Student: The target is the glycosyltransferase subfamily 4-like N-terminal domain-containing protein from Haemophilus influenzae.

Target sequence: MKKILVVHPALVLGGAESVLIDILKILDKYSDQYNVELLLLENRQNHRIDEIPSSISISHCLTGIESEFLIYCVNHMNEDPHYFESWRRGCIDKVNQTLSKKLTEQHYDLIIDFQANQTQFANYLIEHNVNTPIIRWCHGRLHINIWRNNPDFYPHIFRQYAGIISIADEMKTLIDNYLQEINLHGKVQNMRLYNPIDEYSIHQKAESFFWGGATS

Starting minibinder sequence: MSREQKRRLLRMAKKFLRLFREEGDPDDPEVRGLKRALKRYIRYLEEALGEPDPDFDLDADADDDED

Co-folded model of the target and the binder:
Amino acid sequence: MKKILVVHPALVLGGAESVLIDILKILDKYSDQYNVELLLLENRQNHRIDEIPSSISISHCLTGIESEFLIYCVNHMNEDPHYFESWRRGCIDKVNQTLSKKLTEQHYDLIIDFQANQTQFANYLIEHNVNTPIIRWCHGRLHINIWRNNPDFYPHIFRQYAGIISIADEMKTLIDNYLQEINLHGKVQNMRLYNPIDEYSIHQKAESFFWGGATS
Amino acid sequence: MSREQKRRLLRMAKKFLRLFREEGDPDDPEVRGLKRALKRYIRYLEEALGEPDPDFDLDADADDDED
């Protein structure tokens, strides 16, 4: 039985969350082969959480109150930065502790990083990984200018992915261009997944990462 | 920071302290730490405003862990 951890920030109303739920339903059709867990970093909105198959374990790093508090601190940071930054860091530390605990106490065969953009949370996932393949699932608006403006950080992050999944042709082109700019083209595989998402395509991609491709 | 901004932040801090008291896990060290931080901030703002609130009990949860 292969164990898959799926990581996403929060179940808000959005296209990314709709895709996530569809992928979880597809993975559940292979529940005789995959044990799937969903880890949400924040506990807020939880839109359509009841549509997620009951066989999939769902957990949150932060409680609902902590998640609301974190968002308040971020949105009102300029009102009292000394205090709000300290409190924001406290919430982030709890997320980091939860990630550390999961990745050190449990064995996962694959991690699907569904986080929208490179935030402080993305770094924590990579820092605590114990050689488990991580697939980055790209969705929504790409913040390529942020990646380019932080050249000492994002090449380090992208180097750690076993693969990247792009869900649109324009997205694949943008990411391929970025990988070329940072000398990772051909070293980190960027794969196109076509819409509508189908069961065979999801299963094929999961299996390719479990067995290490041709170099087994 | 204006007096109006301080009063808005004071209402926010009291709101979250009440929420953590009512719905937070009292055995979670992070919840206890956040409650202590909010109590300090409320005292700071009340001192800065000169407007103590005797009807809001900062010590209501009997949190004995004042670090």
């Amino acid at each position: 039985m292969k164990k898959i951890l799926v990581v996403h920030p929060a179940l808000v109303l959005g296209g990314a969350e709709s895709v996530l739920i569809d992928i979880l339903k597809i993975l559940d059709k292979y529940s005789d082969q995959y044990n799937v867990e969903l880890l949400l970093l924040e506990n807020r909105q939880n839109h359509r959480i009841d549509e997620i198959p009951s066989s999939i374990s769902i957990s949150h790093c932060l409680t609902g109150i902590e998640s609301e508090f974190l968002i308040y601190c971020v949105n009102h940071m300029n009102e009292d930065p000394h205090y709000f930054e300290s409190w924001r860091r406290g919430c982030i530390d709890k997320v980091n502790q939860t990630l550390s605990k999961k990745l050190t106490e449990q064995h996962y065969d694959l991690i699907i990083d569904f986080q929208a953009n490179q935030t402080q949370f993305a770094n924590y996932l990579i820092e605590h990984n114990v050689n488990t393949p991580i697939i980055r699932w790209c969705h929504g608006r790409l913040h390529i200018n942020i990646w380019r403006n932080n050249p000492d950080f994002y090449p380090h992050i992208f180097r750690q992915y076993a693969g990247i999944i792009s869900i649109a042709d324009e997205m694949k082109t943008l990411i391929d261009n970025y990988l070329q700019e940072i000398n990772l083209h051909g070293k980190v595989q960027n794969m196109r997944l076509y819409n509508p998402i189908d069961e065979y395509s999801i299963h094929q991609k999961a299996e390719s990462f479990f067995w290490g491709g041709a170099t087994s | 920071m204006s007096r109006e901004q301080k009063r808005r932040l004071l209402r926010m801090a009291k709101k979250f302290l009440r929420l953590f008291r009512e719905e937070g896990d009292p055995d979670d060290p992070e919840v206890r730490g956040l409650k202590r931080a909010l109590k300090r901030y409320i005292r700071y703002l009340e001192e800065a405003l000169g407007e103590p609130d005797p009807d809001f009990d900062l010590d209501a949860d009997a949190d004995d862990d004042e670090d």

All structures and binding effects discussed here come from computation rather than measurement.

What does Leu9Tyr, in the binder's first helix, do in the first round?

Tutor: It is predicted to be damaging, so the starting design remains the baseline. Binder Leu9 rests against target Phe84, whereas the tyrosine variant cannot be placed reliably on the target. The larger side chain may fit poorly here.

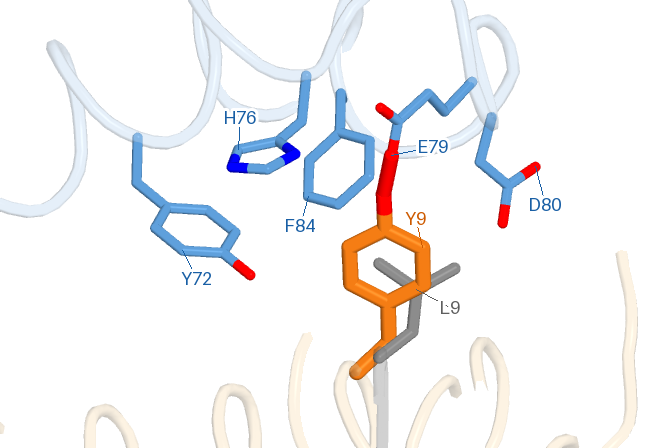
Leu9Tyr, with the old side chain gray, the new one orange, and target Tyr72, His76, Glu79, Asp80 and Phe84 blue. Here and below, any dashes link polar atoms that lie close in one sampled model; only those that persist from model to model count as bonds in the text.

Student: What about Phe16Tyr, in the same helix?

Tutor: This edit is also predicted to be damaging and is dropped. Binder Phe16 lies against target Glu68, Phe69 and Tyr72, and with tyrosine the binding arrangement becomes uncertain. The only addition is a hydroxyl, which suggests a cost for burying a polar group without a hydrogen-bond partner.

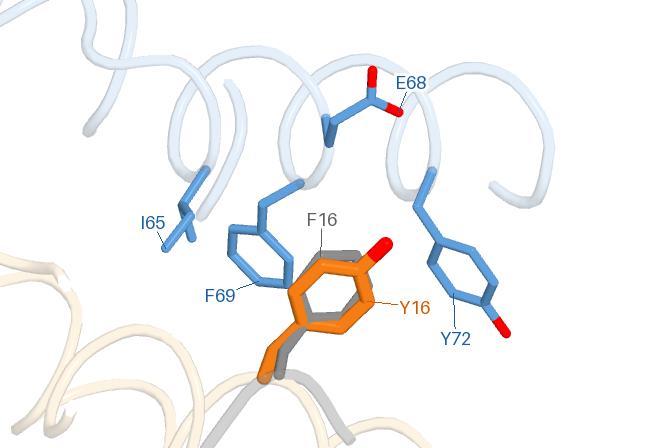
Phe16Tyr with target Ile65, Glu68, Phe69 and Tyr72.

Student: How does Tyr41Lys fare, in the second helix?

Tutor: It is predicted to be severely damaging. Binder Tyr41 hydrogen-bonds to target Asp80 and nestles against Asp80, Tyr83 and Trp87. Lysine could in principle pair with the aspartate, but no dependable complex emerges. A flexible, charged chain probably cannot replace a broad ring among aromatic neighbours, and Tyr41 stays.

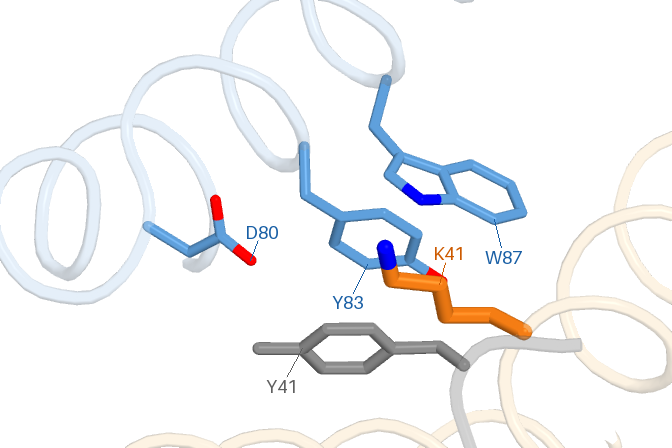
Tyr41Lys with target Asp80, Tyr83 and Trp87.

Student: And Ala37Gly, one turn earlier in that helix?

Tutor: That edit is predicted to be advantageous and enters the baseline. Binder Ala37 presses against target Trp87, while glycine only grazes it. Glycine usually destabilizes a helix, and reduced contact does not itself explain a gain. One possibility is that removing the methyl group lets the bulky tryptophan settle more comfortably.

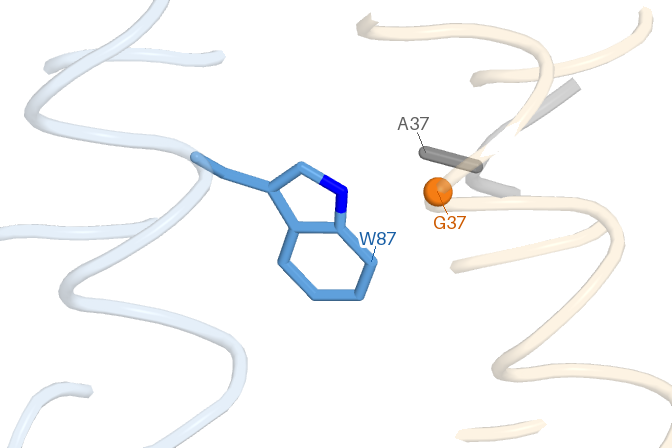
Ala37Gly with target Trp87.

Student: The next round combines Leu9His and Tyr44Asp, one in each helix. What happens?

Tutor: Together they are predicted to be strongly advantageous, and both are carried forward. Binder His9 keeps leucine's contact with target Phe84, adds contacts with Tyr72 and His76, and hydrogen-bonds to Tyr72 and Glu79. Binder Asp44 hydrogen-bonds to target Tyr83, which Tyr44 simply leaned on. Elsewhere, binder Met1 reaches target Glu79 and Asp80, binder Met12 reaches target Phe69, and binder Phe16 loses target Tyr72.

Histidine's compact, polar ring may suit this partly aromatic, partly acidic patch better than tyrosine does, but neither edit can be credited alone.

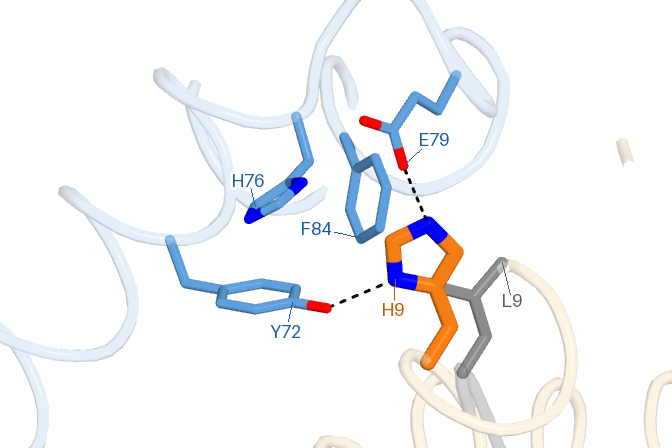
Leu9His with target Tyr72, His76, Glu79 and Phe84.

Student: What does Phe16Lys do to this baseline?

Tutor: The predicted effect is severely damaging, so Phe16 stays. Its ring now sits against target Ile65, Glu68 and Phe69, and the lysine variant has no well-defined placement. Despite the nearby glutamate, this position seems to need a nonpolar surface, consistent with the tyrosine result.

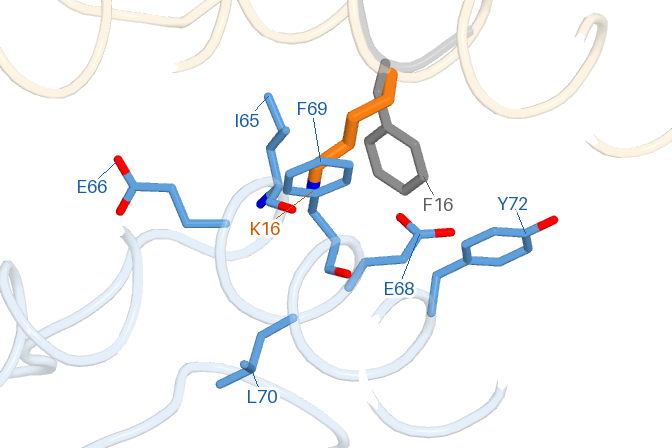
Phe16Lys overlaid on the baseline's pose, with target Ile65, Glu66, Glu68, Phe69, Leu70 and Tyr72.

Student: How about Leu19Tyr, further along the first helix?

Tutor: It is predicted to be damaging and is not kept. Both side chains touch target Ile65, so the ring brings no new partner, while binder Met1 loses contact with target Glu79. These small differences do not clearly explain the decline.

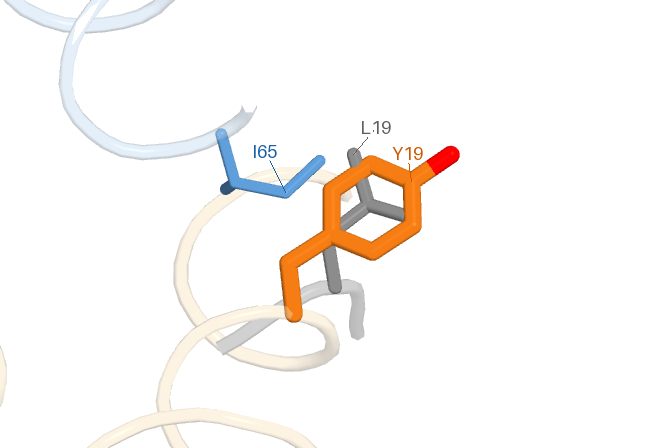
Leu19Tyr with target Ile65.

Student: What comes of pairing Leu38Lys with Asp44Gly in the second helix?

Tutor: The pair is predicted to be highly damaging, and neither edit is retained. In the baseline, binder Leu38 fits against target Phe69 and Trp87, and binder Asp44 hydrogen-bonds to target Tyr83. The variant gives no trustworthy arrangement. Burying a charge, losing that hydrogen bond and loosening the helix could all contribute, but this round cannot separate them.

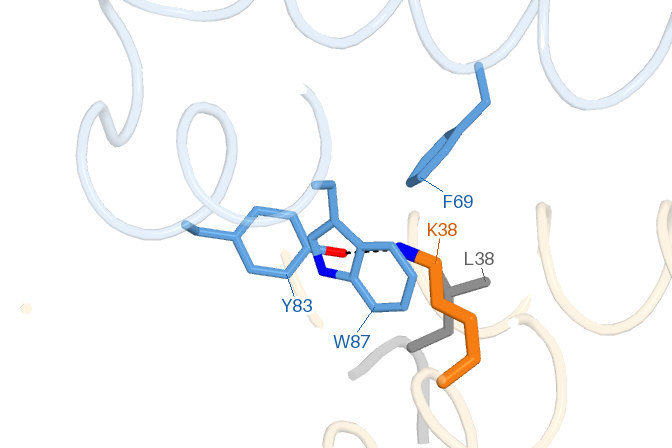
Leu38Lys with target Phe69, Tyr83 and Trp87.

Student: Back at binder position 37, what does Gly37Phe do?

Tutor: It is predicted to be severely damaging, so glycine stays. Gly37 only brushes target Tyr83 and Trp87. Phenylalanine makes fuller contact with Trp87, but binder Met1 loses target Glu79 and binder Met12 loses target Phe69. With glycine favored over both alanine and phenylalanine, the likely reading is that bulk here disturbs the fit elsewhere.

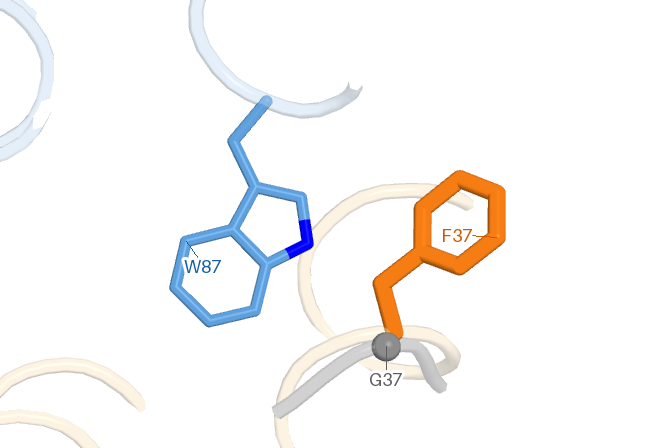
Gly37Phe with target Trp87.

Student: And Gln5Ile, early in the first helix?

Tutor: This one is predicted to be tolerated, with essentially no change, and the baseline keeps Gln5. Isoleucine lies against target Glu79, which glutamine hardly reaches. A hydrocarbon touching a charged side chain probably offers little benefit.

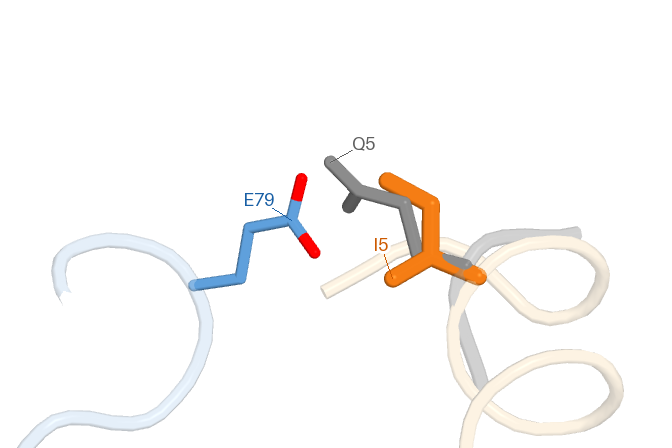
Gln5Ile with target Glu79.

Student: What is the outcome of Leu19Pro?

Tutor: Proline is predicted to be highly damaging, and Leu19 remains. Leucine contacts target Ile65, whereas the variant's position on the target is unresolved. Proline lacks the backbone hydrogen needed for helical hydrogen bonding, so it may distort the stretch that also presents binder Phe16 and Phe20.

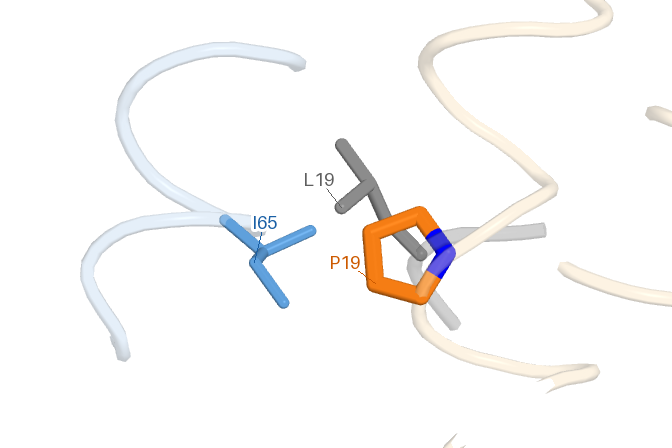
Leu19Pro overlaid on the baseline's pose, with target Ile65.

Student: How does the neighbouring edit, Phe20Leu, compare with the baseline?

Tutor: It is predicted to be damaging and is set aside. Binder Phe20 spans target Ile65, Glu66 and Phe69, but leucine reaches only Ile65. Binder Met1 also loses target Glu79. Being hydrophobic is apparently insufficient here without the ring's reach and flat face.

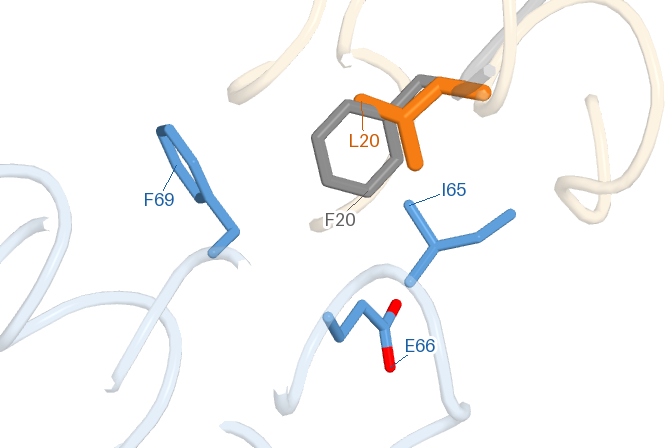
Phe20Leu with target Ile65, Glu66 and Phe69.

Student: What about Glu30His, near the start of the second helix?

Tutor: Predicted to be advantageous, this edit joins the baseline. Binder Glu30 hydrogen-bonds to target Gln97 but sits near Asp93, another negative charge. Histidine instead hydrogen-bonds to target Glu66 and the backbone of Gly90, and tucks against Glu66, Gly90, Cys91 and Lys94. Relief of repulsion and a closer fit plausibly both help.

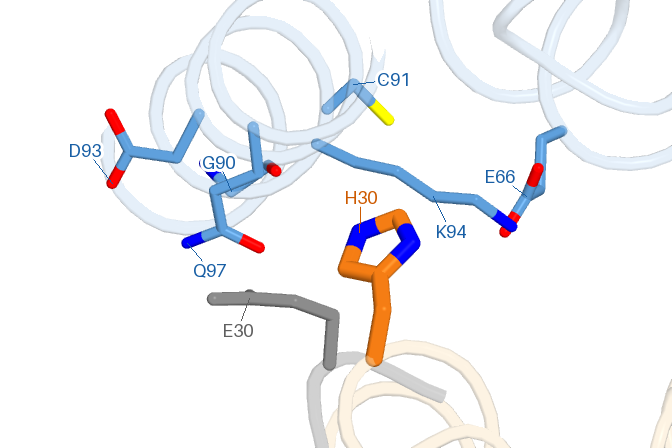
Glu30His with target Glu66, Gly90, Cys91, Asp93, Lys94 and Gln97.

Student: What happens with Leu19Arg?

Tutor: Arginine is predicted to be tolerated, about level with the baseline, which keeps leucine. It preserves the contact with target Ile65, presumably through its hydrocarbon stem, and adds a salt bridge to target Glu68. That bridge may add little because binder Lys15 already pairs with the same glutamate.

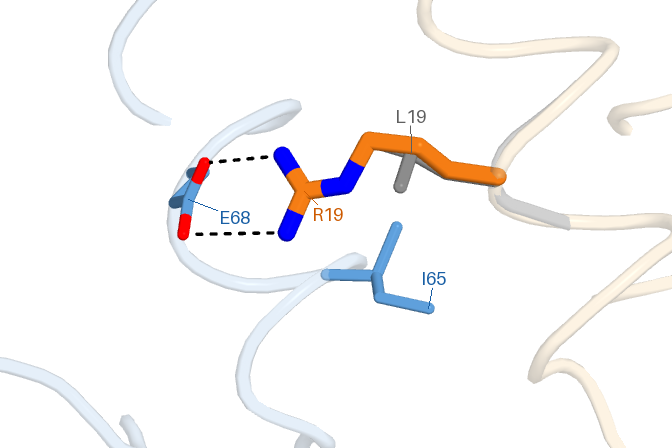
Leu19Arg with target Ile65 and Glu68.

Student: And Arg8Leu, also in the first helix?

Tutor: It too is predicted to be tolerated, with no clear difference, so Arg8 stays. Its salt bridge to target Glu79 gives way to a glancing contact between leucine and target His76. Meanwhile, binder Phe16 trades target Ile65 for Tyr72. The bridge seems dispensable, perhaps because water competes well for those charges.

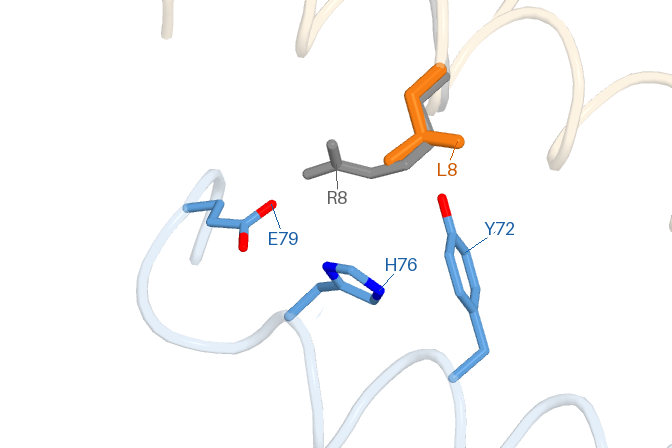
Arg8Leu with target Tyr72, His76 and Glu79.

Student: How do Phe16Asp and Leu19Phe fare together?

Tutor: The combination is predicted to be severely damaging and is discarded. Binder Phe16 covers target Ile65, Glu68 and Phe69, with binder Leu19 also on Ile65, but the variant's contacts cannot be assigned reliably. Aspartate removes the ring and would put a negative charge near target Glu68. That fits the other losses at position 16, although Leu19Phe may contribute too.

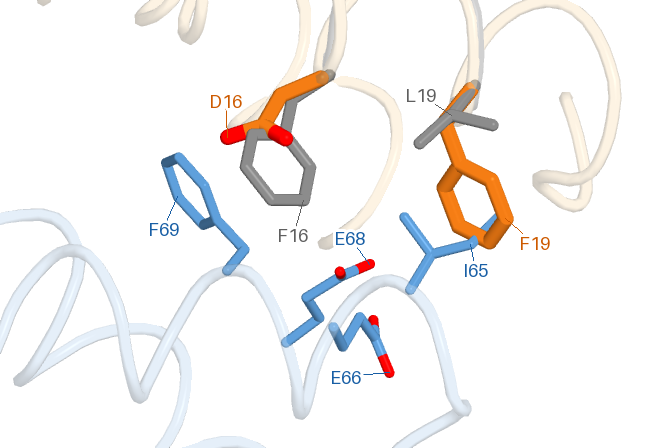
Phe16Asp and Leu19Phe overlaid on the baseline's pose, with target Ile65, Glu66, Glu68 and Phe69.

Student: Which design comes out best overall?

Tutor: The one carrying Leu9His, Glu30His, Ala37Gly and Tyr44Asp. That set is predicted to be strongly advantageous over the start, and its interface is modelled with confidence.

Its sequence is: MSREQKRRHLRMAKKFLRLFREEGDPDDPHVRGLKRGLKRYIRDLEEALGEPDPDFDLDADADDDED

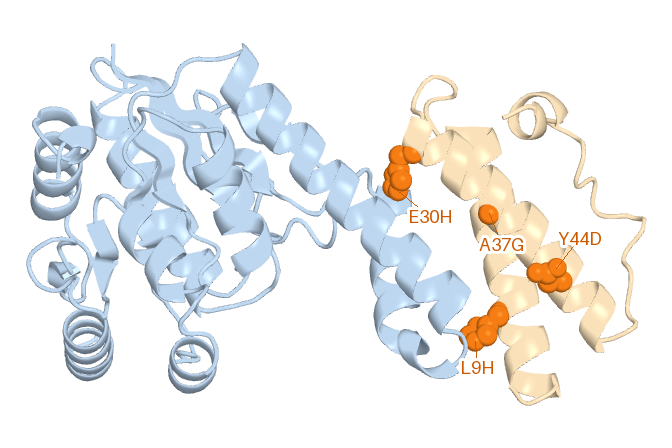
The final complex, with the target pale blue, the binder pale orange, and side chains that differ from the start as orange spheres.

Student: So what does this target want from a binder?

Tutor: The predictions favor a hydrophobic centre over target Ile65, Phe69, Phe84 and Trp87. On the binder, that means phenylalanines at 16 and 20 and a tyrosine at 41 that also hydrogen-bonds to target Asp80. Binder Met12, Leu34 and Leu38 complete this surface, though no edit isolates their contributions. Position 37 does best with glycine, while 19 accepts leucine or arginine.

Around that centre, the predictions favor hydrogen bonds: binder His30 with target Glu66 and Gly90, and, assessed only as a pair, binder His9 with target Tyr72 and Glu79 plus binder Asp44 with target Tyr83. Binder positions 5 and 8 appear more forgiving.

They disfavor polar or charged groups at binder position 16, lysine at 41, leucine at 20, bulk at 37, tyrosine at 9 or 19, proline at 19, and an acidic side chain near target Asp93.